The target is a bacterial glutamyl-tRNA amidotransferase: MKAAMKGGDRPTVSALRLLLSAVHYEEIKQRGELSADEILRTIATLCKQRQEAIEYFSKGGRADLLRQEEAELAALRRFLPEALGEEEVRALIRGSIEEVGAKGLQDLGSVMKRLMPKVAGRSEGKRVSELVKEMLRGA

The starting design is a 64-residue minibinder: MTLRERFERRREEAKELFSPEEFGEDLDIIALAFEDALESNEDLAEAALENYDRRVEALIFKRQ

Predicted complex (target, then binder):
């Protein structure tokens, strides 16, 4: 904590404060402590809200706000499970292709719809989309 | 202006701009982060106020 506060890690300490406030808010609402799963869901919700703001700021041409929001998102993601490795992502894609019965690029939307909840917060959506396209082409 | 005065002004402005449905829980969560940080570290309290401002701006863009 102290080392994080020495200016080089202000976004991380700020994100921790936000997370603790979010947990506290939810504990008041349900009149009880959050489980580990509920804490992870809280983190994911905070991340989703920042992702949405990033999209709005990008469309609005607000690079200053975009950079700040990206820093907050990155800091919050440090509290989520470790990012998926490439082979793990490919395995999830294969599973989603099988579940949908996908045969080619015309099925990309269906595959992505099934896949994205499984990789949310653990891999970049554009990269995942490119891998799915690659794997559907080679089918 | 003190950090508290800036925060309270911005919070009042946000309440004038948004319905309770648009306001949601997110602004209240950030407000708690501000209050907690103000008790311990002014720099962190300022970071929370900046976060509050960004969330208000995001809500304004969402309407468009």
């Amino acid at each position: 904590m102290k080392a994080a506060m020495k200016g080089g890690d202000r976004p991380t300490v700020s994100a921790l404060r936000l997370l603790l406030s979010a947990v506290h808010y939810e504990e008041i609402k349900q009149r009880g402590e959050l489980s580990a799963d509920e804490i992870l869901r809280t983190i994911a919700t905070l991340c989703k809200q920042r992702q949405e703001a990033i999209e709005y700021f990008s469309k609005g041409g607000r690079a200053d706000l975009l950079r700040q929001e990206e820093a907050e998102l990155a800091a919050l993601r440090r509290f989520l499970p470790e990012a998926l490795g490439e082979e793990e992502v490919r395995a999830l894609i294969r599973g989603s292709i099988e579940e949908v019965g996908a045969k080619g690029l015309q099925d990309l939307g269906s595959v992505m719809k099934r896949l994205m909840p499984k990789v949310a917060g653990r891999s970049e959506g554009k990269r995942v989309s490119e891998l799915v396209k690659e794997m559907l082409r080679g089918a | 202006m003190t950090l508290r005065e800036r925060f309270e002004r911005r919070r009042e402005e946000a309440k004038e701009l948004f319905s309770p449905e648009e306001f949601g829980e997110d602004l209240d969560i950030i407000a708690l982060a501000f209050e907690d940080a103000l008790e311990s570290n002014e720099d962190l309290a300022e970071a929370a106020l900046e976060n509050y401002d960004r969330r208000v701006e995001a809500l304004i863009f969402k309407r468009q």

The site is mostly helical. The binder's second helix lies against target Ser21, Ala22 and Tyr25, while its third runs from target Arg10 to the aromatic pair Tyr56 and Phe57. Mutations always refer to the binder, and each step starts from the working design, the best so far. All structures and binding outcomes here are computed, not measured.

Could Asp26Glu, Leu27Phe, Leu32Ala and Asn41Asp strengthen binding? No, they are predicted to weaken it. Binder Asp26 pairs with target Arg50, whereas the longer glutamate sits near the like-charged target Glu52. The binder shifts, and its Glu25 loses a salt bridge to target Lys29. Alanine at 32 still meets target Tyr25, and positions 27 and 41 make no lasting contact. Repulsion may contribute.

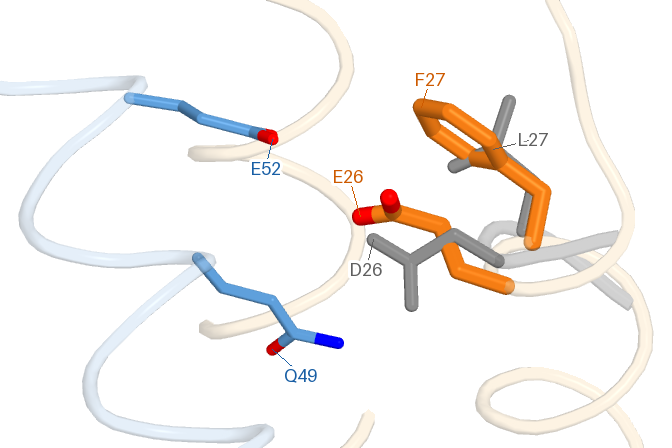
Asp26Glu and Leu27Phe near target Gln49 and Glu52, with the old binder laid onto the new pose, old side chains gray, new ones orange and target residues blue. Dashes in these pictures mark polar contacts in a single prediction; the discussion ignores those that don't recur across predictions.

How do Glu25Asp, Leu32Met, Asp43Glu and Ala47Leu alter recognition of the target? Predicted recognition is about unchanged, so none is kept. Aspartate at 25 retains the bridge to target Lys29, methionine adds target His24, and leucine rests against target Arg10 and Val13. Position 43 loses its bridge to that arginine, so gains and losses may cancel.

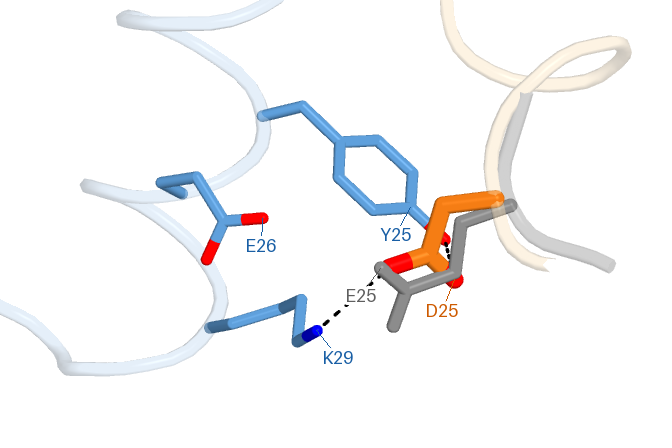
Glu25Asp beside target Tyr25, Glu26 and Lys29.

After Asp26Trp and Asp43Glu, does binding go down? Yes, the model has it going down. Tryptophan reaches target Leu18 and Leu46 and hydrogen-bonds to target Gln49, but the aspartates' salt bridges to target Arg50 and Arg10 disappear. The added hydrophobic contact apparently does not compensate.

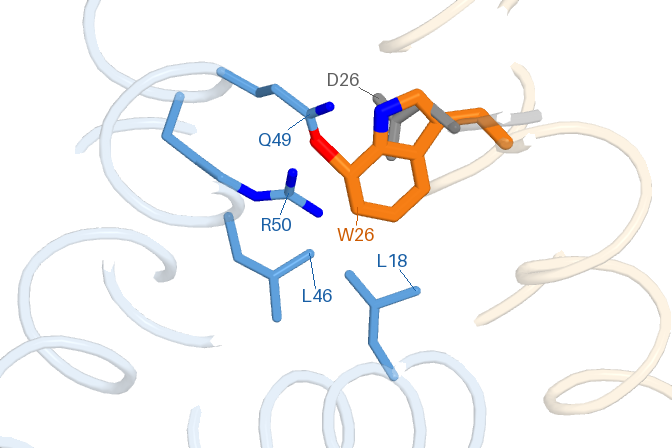
Asp26Trp among target Leu18, Leu46, Gln49 and Arg50.

If Ile29Trp and Leu44Asn were made, would binding suffer? Yes, it is expected to. Binder Ile29 nestles against target Ser21, Ala22 and Tyr25, and binder Leu44 against target Val13 and Arg17. Tryptophan may be too bulky, though the variant cannot be placed reliably enough to tell.

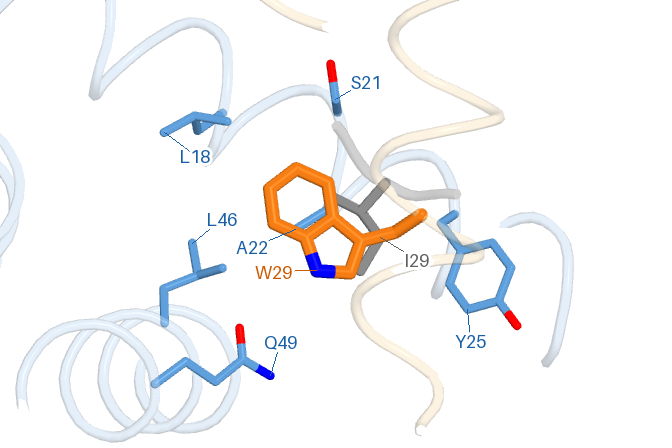
Ile29Trp with target Ser21, Ala22 and Tyr25.

Do Leu32Ser, Asp43Glu, Arg54Asn and Ala58Met give better affinity than the working design has? No, predicted affinity is far poorer, and the binder's placement is uncertain. Binder Arg54 hydrogen-bonds to target Gln68 and pairs with target Glu69, which a short, neutral asparagine probably cannot match. Serine offers target Tyr25 less surface, and methionine may crowd target Ala53 and Phe57.

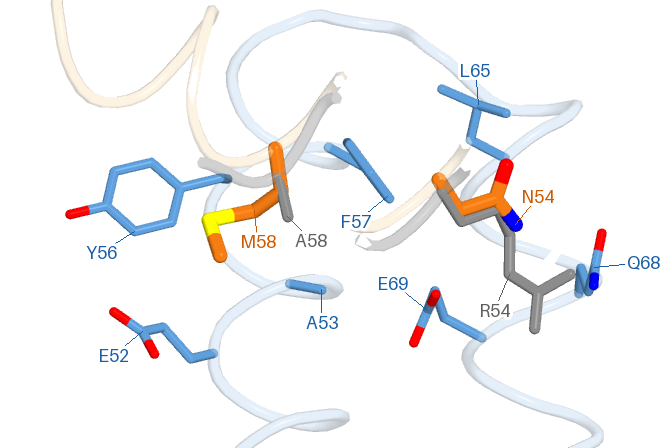
Arg54Asn and Ala58Met with target Ala53, Phe57, Gln68 and Glu69.

How would you rate Asp28Ala with Asp43Ile? Most likely harmful, by the prediction. Binder Asp28 leans on target Tyr25, and binder Asp43 forms a salt bridge with target Arg10 that isoleucine cannot make. No dependable complex emerges to show which change matters.

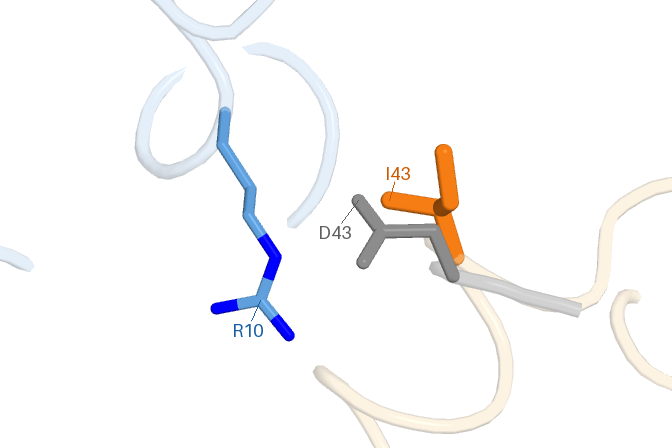
Asp43Ile near target Arg10, with the variant laid onto the earlier pose.

Could Ala47Leu and Phe61Leu boost binding? Yes, modelled binding rises, and this becomes the working design. Leucine at 47 settles against target Arg10, Val13 and Ser14, a patch alanine only grazes. Leucine at 61 keeps target Tyr56 and Phe57 while releasing target Gly60 and Arg62. Fuller packing at 47 may help, but neither mutation is tested alone.

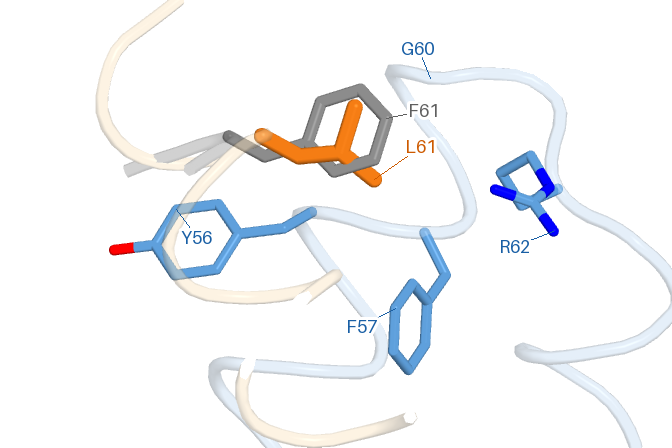
Phe61Leu beside target Tyr56, Phe57, Gly60 and Arg62.

What do Leu44Tyr and Ala58Gln do to recognition? It is computed to stay about level, and the working design stands. Tyrosine trades target Met1 for Val13 and Arg17, and glutamine adds target Tyr56 to alanine's contacts. Touching more of the target brings no evident gain here.

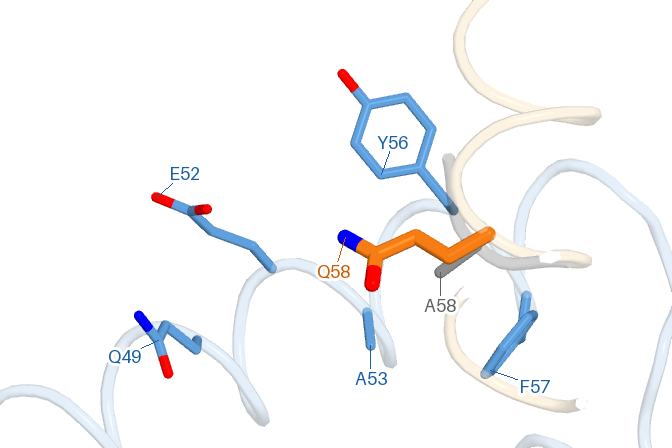
Ala58Gln with target Ala53, Tyr56 and Phe57.

Does binding drop after Ile29Ala and Leu61Ala? Yes, predicted binding drops steeply, leaving no convincing arrangement. Both mutations trim hydrophobic side chains that meet target rings, Tyr25 for position 29 and Tyr56 and Phe57 for position 61. Alanine probably leaves a gap at one or both.

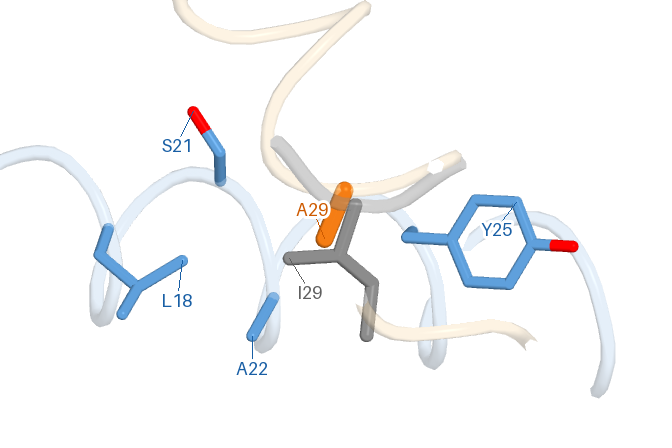
Ile29Ala facing target Leu18, Ser21, Ala22 and Tyr25.

Would binding suffer with Ile29Ser and Ala58Ile? Yes, severely in the model, which finds no trustworthy fit. Small, polar serine likely forfeits the packing on target Ala22 and Tyr25, while branched isoleucine may sit awkwardly against target Ala53 and Phe57. Size alone is a poor explanation at 58, since glutamine is tolerated.

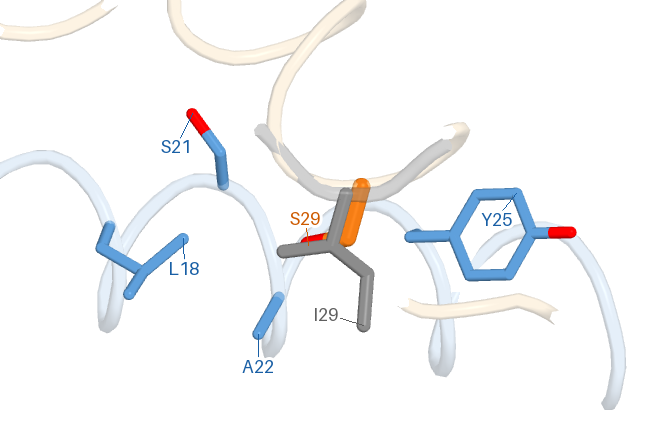
Ile29Ser facing target Leu18, Ser21, Ala22 and Tyr25.

Do Asp26Gln and Asn51Gln improve on the working design's affinity? Yes, predicted affinity is better, and both carry forward. Glutamine at 26 gives up the bridge to target Arg50 but hydrogen-bonds to target Gln49. Glutamine at 51 keeps the hydrogen bond to target Glu72 and, one carbon longer, also reaches the backbone of target Ser14. Linking two target helices may be the benefit.

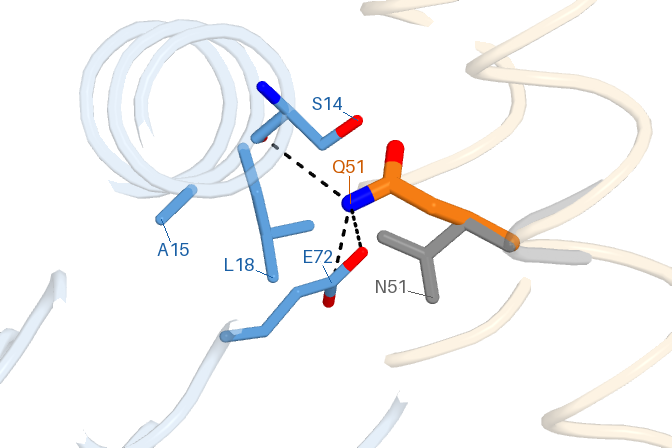
Asn51Gln among target Ser14, Ala15, Leu18 and Glu72.

How should Glu12Ala with Ala48Leu be rated? As very harmful to predicted binding. Neither original residue holds a steady contact with the target, and the variant docks uncertainly, so contacts do not explain the loss. The binder's own helix packing may be disturbed.

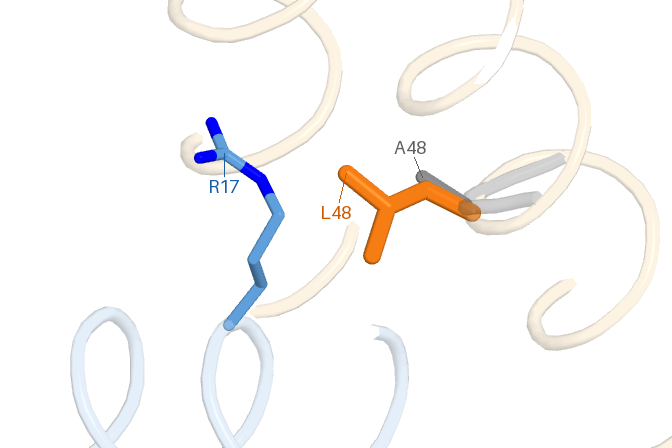
Ala48Leu and target Arg17, with the variant laid onto the earlier pose.

Could Arg54His and Glu57Tyr tighten binding? No, they are expected to weaken it greatly, and no reliable placement remains. Binder Arg54 now pairs with target Glu69 and Glu72, and binder Glu57 with target Arg62. Tyrosine and a mostly neutral histidine would likely surrender these charge pairs.

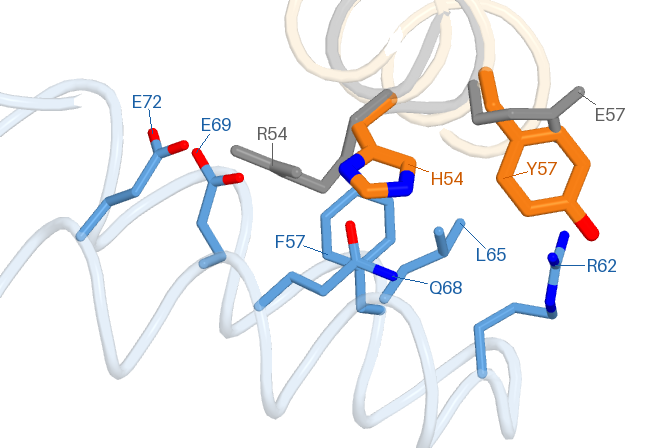
Arg54His and Glu57Tyr laid onto the earlier pose, near target Arg62, Glu69 and Glu72.

How do Leu47Tyr and Glu57Asp change recognition? It worsens in the prediction. Tyrosine stays on target Arg10 but exchanges target Val13 for Pro11 and Ser14. Aspartate still touches target Leu65 but loses the bridge to target Arg62, suggesting that the acid's length matters.

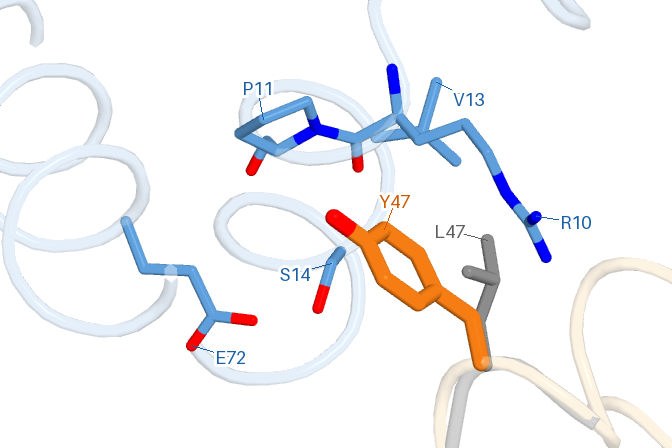
Leu47Tyr with target Arg10, Pro11, Val13 and Ser14.

After Leu3Val, Leu17Glu, Asp43Glu and Leu44Asp, does binding fall? No, computed binding rises instead, and all four join the working design. Leucine at 44 merely rests on target Arg17, whereas aspartate adds a salt bridge, and binder Ala33 and Ala37 now meet that arginine too. The other three positions have no steady contact before or after, making the new bridge a plausible but unproven cause.

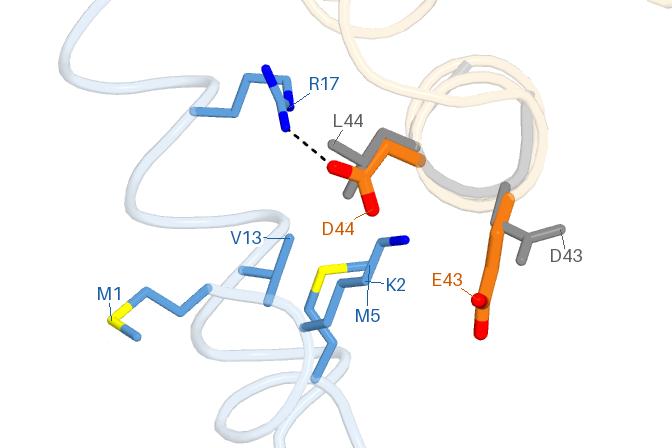
Leu44Asp and Asp43Glu near target Met5, Val13 and Arg17.

If Asp36Glu and Ser40Asp were made, would binding suffer? No, it is predicted to improve, and both are kept. Aspartate at 40 takes over position 36's bridge to target Arg17, which serine only brushes. The longer glutamate at 36 hydrogen-bonds to target Ser21 and His24, although binder Ala33 loses its backbone bond to that serine. The two mutations may work together.

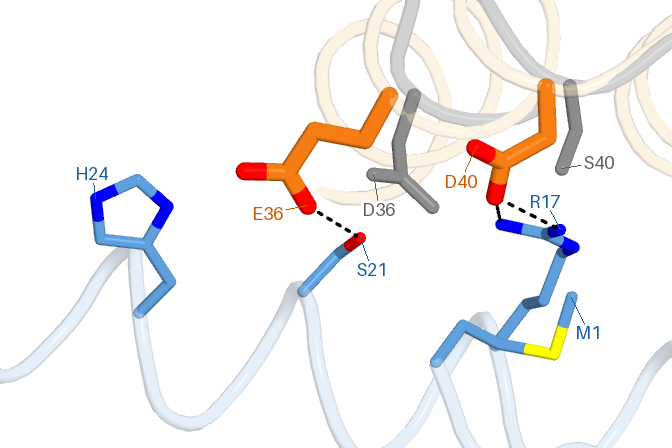
Asp36Glu and Ser40Asp with target Arg17, Ser21 and His24.

This last design is the best overall, predicted to bind far better than the start: MTVRERFERRREEAKEEFSPEEFGEQLDIIALAFEEALEDNEEDAELALEQYDRRVEALILKRQ

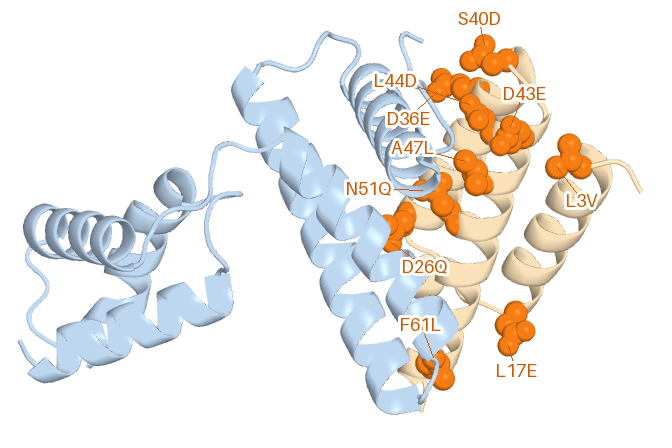
The final complex, with the target pale blue, the binder pale orange and side chains that differ from the start as orange spheres.

The predictions favor medium-sized hydrophobic side chains on the binder: Ile29 and Leu32 against target Tyr25, Leu47 against target Arg10 and Val13, and Leu61 against target Tyr56 and Phe57, with alanine sufficient at 58. Around these they favor matched charges, with binder Asp40 and Asp44 at target Arg17, binder Arg54 at target Glu69 and Glu72, and binder Glu57 at target Arg62. Long polar side chains at binder positions 26, 36 and 51 supply hydrogen bonds.

They disfavor designs that shrink or greatly enlarge binder Ile29, break the charge pairs at 54 and 57, or put glutamate or tryptophan at 26 or tyrosine at 47. Even positions away from the target, such as 12 and 48, call for care. Because every step combines mutations, each preference for a single position remains an inference.